Mutating a minibinder against a bacterial cytidylyltransferase

The target was bacterial 2-C-methyl-D-erythritol 4-phosphate cytidylyltransferase.

Target sequence: MQADIIVVAAGKGERMGRELPKPFLPVGGLPLLIHTLRAITQSSLIANIILVAAPEREALCHDILRAHGRFHVPVTVVHGGAERQDSVRLGLAALDTTSEIVAIHDAARPFLDREILERSIETAALHGAALVAVPARDTIKRVGEDGTVVETIPRQQLWLAQTPQTFRVALIREAHARALAGGVVVTDDAALLEHWGQVVKIVPGSYRNFKITTPEDLLVAEALLRIG

Starting binder sequence: MKYLLIARSGVYFVYNGEYVEAGEVDDVEDLLRAIEELIEEDEEAEEVLEDLDVDEVIEKYEKFWEKDEDGFFYIYFEDY

Modelled complex:
Amino acid sequence: MQADIIVVAAGKGERMGRELPKPFLPVGGLPLLIHTLRAITQSSLIANIILVAAPEREALCHDILRAHGRFHVPVTVVHGGAERQDSVRLGLAALDTTSEIVAIHDAARPFLDREILERSIETAALHGAALVAVPARDTIKRVGEDGTVVETIPRQQLWLAQTPQTFRVALIREAHARALAGGVVVTDDAALLEHWGQVVKIVPGSYRNFKITTPEDLLVAEALLRIG
Amino acid sequence: MKYLLIARSGVYFVYNGEYVEAGEVDDVEDLLRAIEELIEEDEEAEEVLEDLDVDEVIEKYEKFWEKDEDGFFYIYFEDY
Repeated sequence: MQADIIVVAAGKGERMGRELPKPFLPVGGLPLLIHTLRAITQSSLIANIILVAAPEREALCHDILRAHGRFHVPVTVVHGGAERQDSVRLGLAALDTTSEIVAIHDAARPFLDREILERSIETAALHGAALVAVPARDTIKRVGEDGTVVETIPRQQLWLAQTPQTFRVALIREAHARALAGGVVVTDDAALLEHWGQVVKIVPGSYRNFKITTPEDLLVAEALLRIG
Repeated sequence: MKYLLIARSGVYFVYNGEYVEAGEVDDVEDLLRAIEELIEEDEEAEEVLEDLDVDEVIEKYEKFWEKDEDGFFYIYFEDY
């Protein structure tokens, strides 16, 4: 069983054009992107990598790959779109159809365990769609527009979505095509399948598989690299 | 965190998640020119990069460009 993986490195459109996307930030002297690609390539189930980057950053991606990104699986750089959903759709369009399974993973999640990735692929092969996620740990409050606490939501059965999110290629391609035609906008790929009534199975993730989004996350990432 | 990101496709001075960039680098002369551009265009880059050890930068650049296939590295600066 082989899978392709789309690595989303386009980020949201750079705020005011002055933020360097997270995949290019250094962690332990290497671009964050390289750590993520190394984690992915620990698995022999990955046949191809589609790296989706902002058009203006394609040349930088190639420089990084030339310097540090020689892997035993092909890495193809493709241009992303305006939003994450568009970037994923463009990555899906670039897939070679030799694999029937595709994983979609954030470039800013470098601490992905091989076993979690492989379980995600296996679950998608069996059930059509898999979502790596972790249980919510904090008390969750619903807040009104005036800032008043409305209620405490019981956190049992609540999970925080991560990536990879893994699908049969035909299923996720159809969902994205329908979303484009119908103007449907969602926050993750699993939500598209939910929108069309498709089953998505949870795969337990890890709290170490966090998305690096803040300066504090970089400090945590550096510490995790030292611990191994 | 403050750093230079140096690649063939561009040179970036990055601070507080923001950046300024200069153009492509094919050789040491281009690299030094790119650094001067950053200094001229941004006050934070001027403040940090004016004390840059040029000989150390050249040595690091030549090490990474010694083979045509290498061309990417970072230079870090201490935060206060």

All structures and binding outcomes here were predicted by computation rather than measured.

Trial 1. The starting binder, the first template, received Arg8→His, Phe72→Tyr and Tyr74→His. Arg8 lay near the target's like-charged Arg66, and Phe72 rested on target Pro31, Leu60 and Ile64. Tyr74 covered target Pro26 and Gly29 through Pro31, and hydrogen-bonded to the Phe24 backbone. Carrying these mutations, the binder was predicted to be greatly impaired in binding. It could not be placed reliably, perhaps because more polar rings suited this hydrophobic patch poorly.

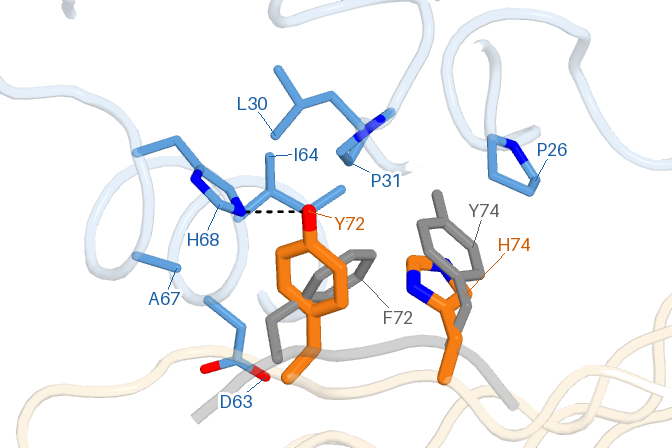
Phe72→Tyr and Tyr74→His near target Pro26, Pro31 and Ile64, with old side chains gray, new ones orange and target residues blue. Dashes in these pictures mark polar contacts in a single prediction; the text follows the consensus of the predictions, so the two can differ.

Trial 2. Tyr19→His and Gly71→Tyr were combined with Phe72→Ile and Tyr74→Val at that same patch. Tyr19 lay along target Arg18 through Leu20, hydrogen-bonding to Arg57 and the backbones of target Gly17 and Arg18; Gly71 grazed target Asp63. Relative to the template, predicted binding deteriorated sharply. No dependable arrangement emerged, possibly because three large contacting rings were replaced at once.

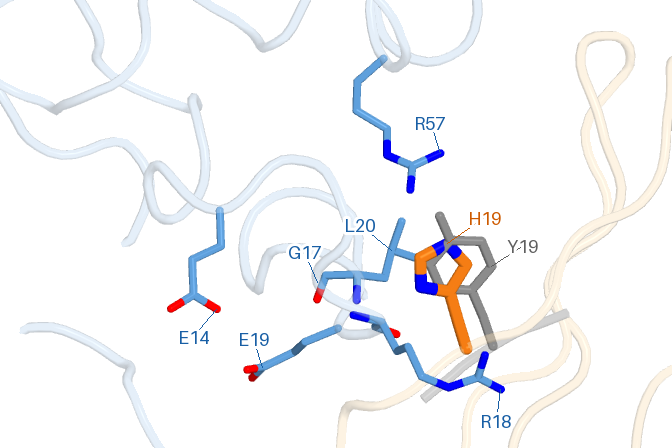
Tyr19→His near target Gly17, Arg18, Glu19, Leu20 and Arg57.

Trial 3. Phe72→Asp alone replaced the ring lying against target Pro31, Leu60 and Ile64. With it included, the binder was expected to underperform the template by far. Its placement became uncertain. Burying a carboxylate among nonpolar side chains costs hydration, which probably compounded the loss of the ring.

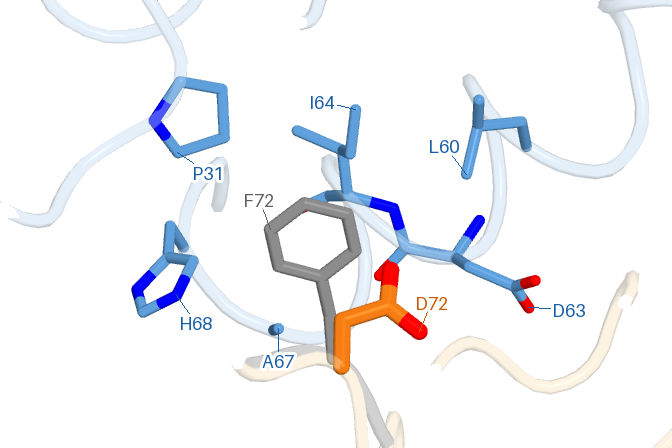
Phe72→Asp, overlaid on the template's pose, near target Pro31, Leu60 and Ile64.

Trial 4. The mutations were Met1→Ala, Leu5→Met, Glu21→Gln and Glu69→Gln. Glu21 formed a salt bridge with target Arg57. The others only brushed the target: Met1 at Pro26 and Leu218, Leu5 at Leu20, Phe24 and Leu60, and Glu69 at Arg66. Tighter binding was computed, and this design became the template. Met5 settled against target Leu20 and Leu60, plausibly through its longer, flexible reach, though it was never tested alone. Ala1 had no stable contact, while Gln21 and Gln69 grazed target Arg57 and Ala67, respectively. Elsewhere, binder Asp70 met target Arg66, and Phe72 lost target Leu60.

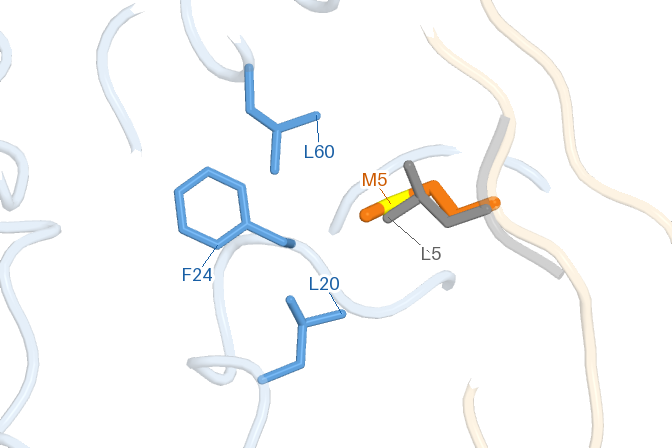
Leu5→Met near target Leu20, Phe24 and Leu60.

Trial 5. Next came Met5→Tyr, Asn16→Asp, Tyr19→Phe and Lys67→Glu. Met5 touched the two target leucines, and Tyr19 engaged the target's Arg18 loop and Arg57; Asn16 and Lys67 had no lasting contacts. The resulting sequence was predicted to bind far more loosely. No reliable complex was obtained. Crowding at position 5 or losing the Tyr19 hydroxyl could have been responsible.

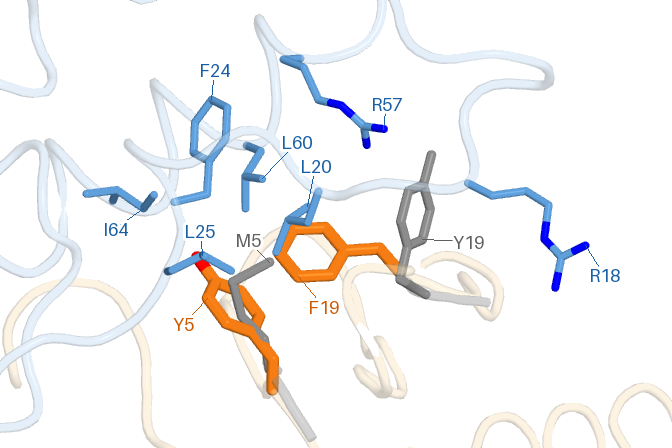
Tyr19→Phe and Met5→Tyr, overlaid on the template's pose, near target Arg18, Leu20, Arg57 and Leu60.

Trial 6. This trial combined Gly17→His, Tyr19→Glu, Phe72→Ile and Tyr76→Thr. Binder Gly17 and Tyr19 made backbone hydrogen bonds with target Leu20 and Arg18, respectively; Phe72 touched target Pro31 and Ile64, and Tyr76 target Pro26. After these mutations, the binder showed a large loss in predicted affinity. His17 kept its backbone bond and reached target Pro215, but Glu19 traded the loop contacts for a salt bridge with target Arg57. Ile72 retained only Ile64, and Thr76 disengaged. Binder Tyr3 gained target Leu25, while Met5 lost target Leu20 and Tyr74 lost target Gly29. The additions apparently could not replace broad aromatic packing.

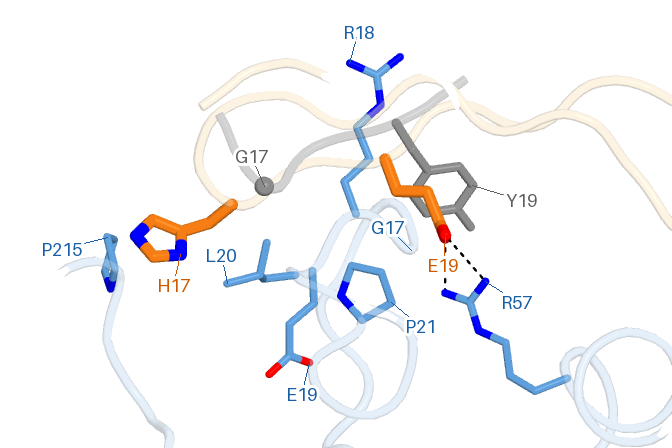
Tyr19→Glu and Gly17→His near target Arg18, Leu20, Arg57 and Pro215.

Trial 7. The template received Glu18→Asn, Tyr19→Arg and Asp70→Glu. Glu18 skimmed target Arg18 and Glu19, Tyr19 held that loop and Arg57, and Asp70 touched target Arg66 while salt-bridging target Arg70. Carrying these mutations, the binder was severely impaired in modelled binding. Its position was unresolved; repulsion between the new Arg19 and nearby target arginines was one possible cause.

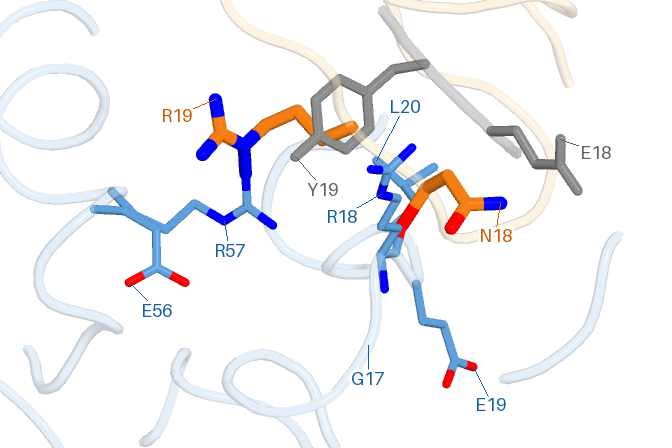
Tyr19→Arg and Glu18→Asn near target Arg18, Glu19, Leu20 and Arg57.

Trial 8. Gln21→Glu restored the original residue where glutamine lightly touched target Arg57. Predicted binding persisted essentially unchanged, and the template was kept. The salt bridge returned, as did contact between binder Phe72 and target Leu60. The charge attraction may have been offset by the cost of shedding water.

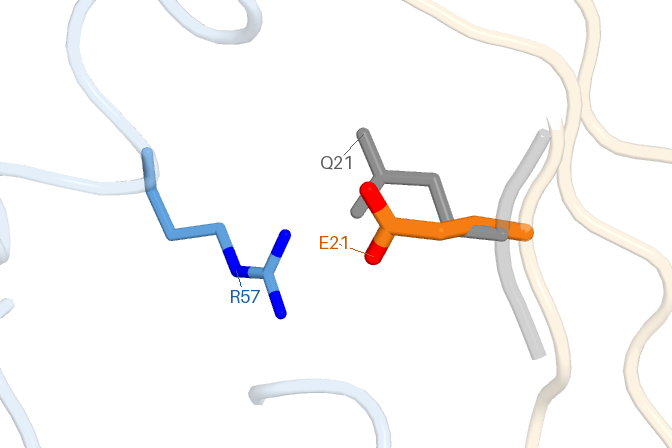
Gln21→Glu beside target Arg57.

Trial 9. Tyr3→His, Met5→Gln and Asp68→Asn came together. Tyr3 rested on target Pro26, Met5 lay against target Leu20 and Leu60, and Asp68 grazed target Ala67. With these included, the binder was expected to fall far short of the template. No trustworthy pose emerged. Glutamine resembles methionine in size but is polar, so it may have suited the leucines poorly.

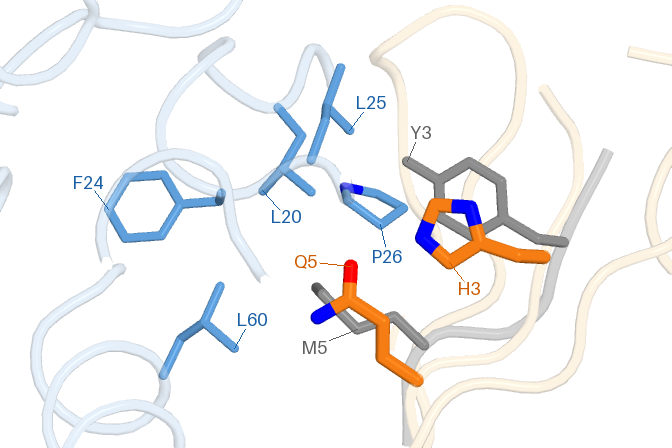
Met5→Gln and Tyr3→His near target Leu20, Pro26 and Leu60.

Trial 10. Ala7→Ser added a hydroxyl to a methyl group nestled against target Asp63. Much weaker binding was computed. Ser7 nevertheless kept that contact and added a hydrogen bond to Asp63, so the contacts did not explain the loss. Conceivably the hydroxyl was costly to bury beside an aspartate already bonded to binder Ser9.

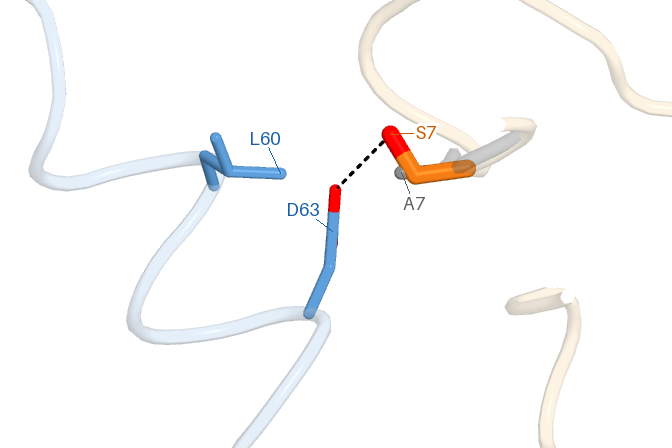
Ala7→Ser near target Leu60 and Asp63.

Trial 11. Ala1→Met restored the original first residue, where alanine had no persistent target contact. The sequence containing it was predicted to bind more loosely. Met1 made no lasting contact either. This suggested that Ala1 had contributed in trial 4, for reasons the contacts did not reveal.

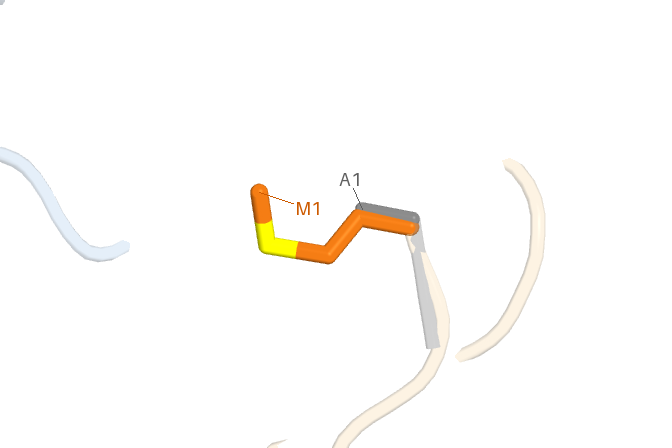
Ala1→Met, with no target residue close enough to draw.

Trial 12. The mutations were Ser9→Lys, Glu18→Gln, Tyr19→Asp and Gln69→Met. Ser9 touched target Ala59 and hydrogen-bonded to Asp63 through both backbone and side chain. Tyr19 lay along the target's Arg18 loop, which Glu18 skimmed, and Gln69 brushed target Ala67. Afterward, the binder showed a steep loss in predicted affinity. It lacked a dependable placement, plausibly because the Ser9 hydroxyl and Tyr19 ring disappeared together.

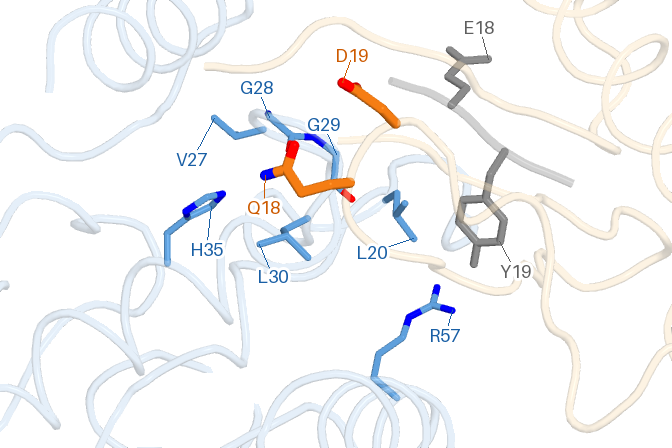
Tyr19→Asp and Glu18→Gln, overlaid on the template's pose, with target residues including Leu20 and Arg57.

Trial 13. Gln21→Glu, Arg33→Glu and Gln69→Glu made the binder more negative. The glutamines grazed target Arg57 and Ala67, respectively, and Arg33, in the binder's first helix, had no stable target partner. Carrying these mutations, the binder was about unchanged in predicted binding, so the template stayed. Glu69 salt-bridged target Arg70, Glu21 only skimmed Arg57, and binder Asp70 lost target Arg66. Again, an added charge pair brought no evident net benefit.

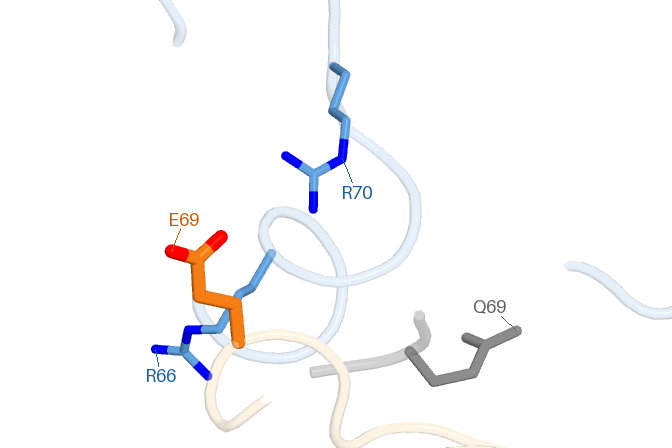
Gln69→Glu near target Arg66 and Arg70, with the old binder overlaid on the new pose.

Trial 14. Asp70→Ser changed the binder loop residue that leaned on target Arg66 and salt-bridged target Arg70. Predicted binding improved, and this design became the template. Ser70 sat against target Ala67 instead. A small neutral side chain probably fitted this helix surface at a lower desolvation cost.

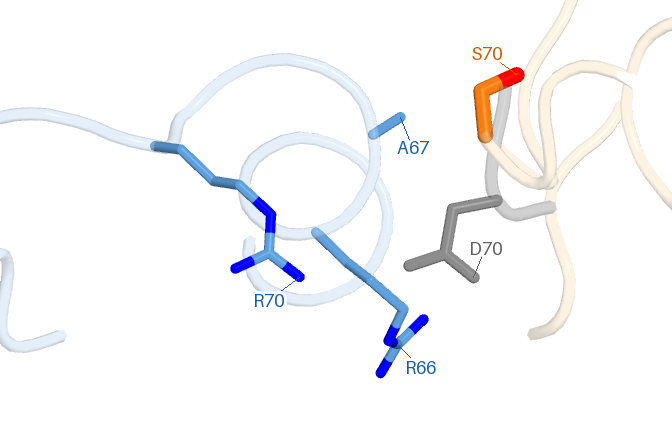
Asp70→Ser near target Arg66, Ala67 and Arg70.

Trial 15. The template received Tyr3→Phe, Tyr12→Phe and Ser70→Thr, at residues touching target Pro26, Leu60 and Ala67, respectively. With these included, the binder was expected to outbind the template, and replaced it. Those contacts persisted, while Phe3 added target Leu25, Phe12 added target Arg57, and binder Gln21 hydrogen-bonded to Arg57. Removing two hydroxyls and adding a methyl may have improved nonpolar packing, although no single mutation could be credited.

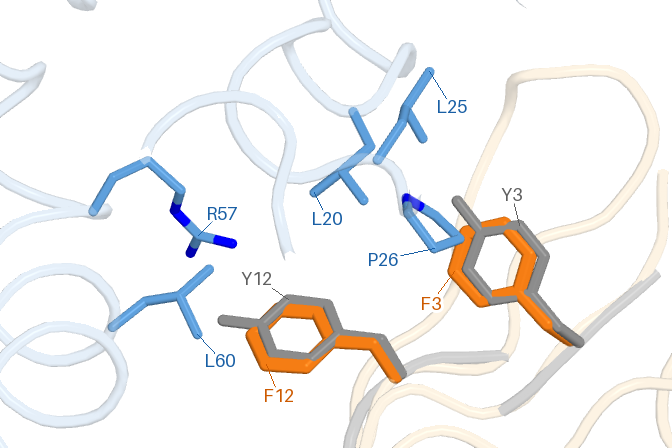
Tyr3→Phe and Tyr12→Phe near target Leu25, Pro26, Arg57 and Leu60.

The trial 15 design was the best overall, with a confidently modelled interface and far better predicted binding than the start. Its net mutations were Met1→Ala, Tyr3→Phe, Leu5→Met, Tyr12→Phe, Glu21→Gln, Glu69→Gln and Asp70→Thr.

Final binder sequence: AKFLMIARSGVFFVYNGEYVQAGEVDDVEDLLRAIEELIEEDEEAEEVLEDLDVDEVIEKYEKFWEKDQTGFFYIYFEDY

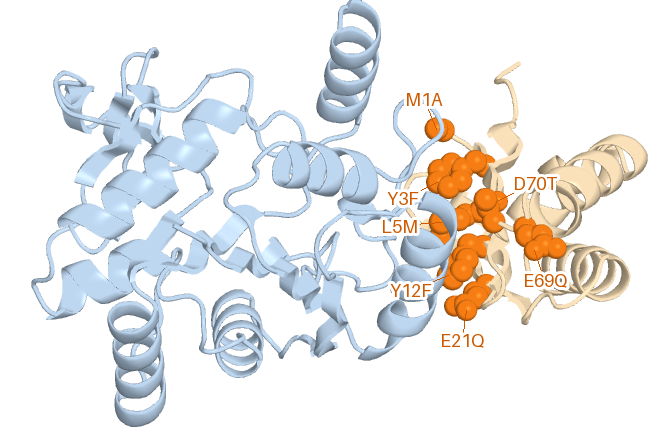
The final complex, with the target pale blue, the binder pale orange and side chains that differ from the start as orange spheres.

Overall, the predictions favored binder strands presenting aromatic and other nonpolar side chains: Phe3, Tyr74 and Tyr76 around target Pro26, Phe72 against target Pro31 and Ile64, and Met5 and Phe12 beside target Leu60. They also favored keeping binder Gly17 and Tyr19 paired with the target's loop backbone, and Ala7 and Ser9 at target Asp63. Small neutral residues were preferred at binder position 70, as was alanine at position 1.

The predictions most clearly disfavored aspartate at binder position 72 and serine at position 7. Every variant replacing Tyr19 or Tyr74 also fared far worse, though always alongside other mutations. Extra salt bridges to the target's arginines offered no clear predicted advantage; close nonpolar fit and preserved backbone hydrogen bonds appeared to matter more.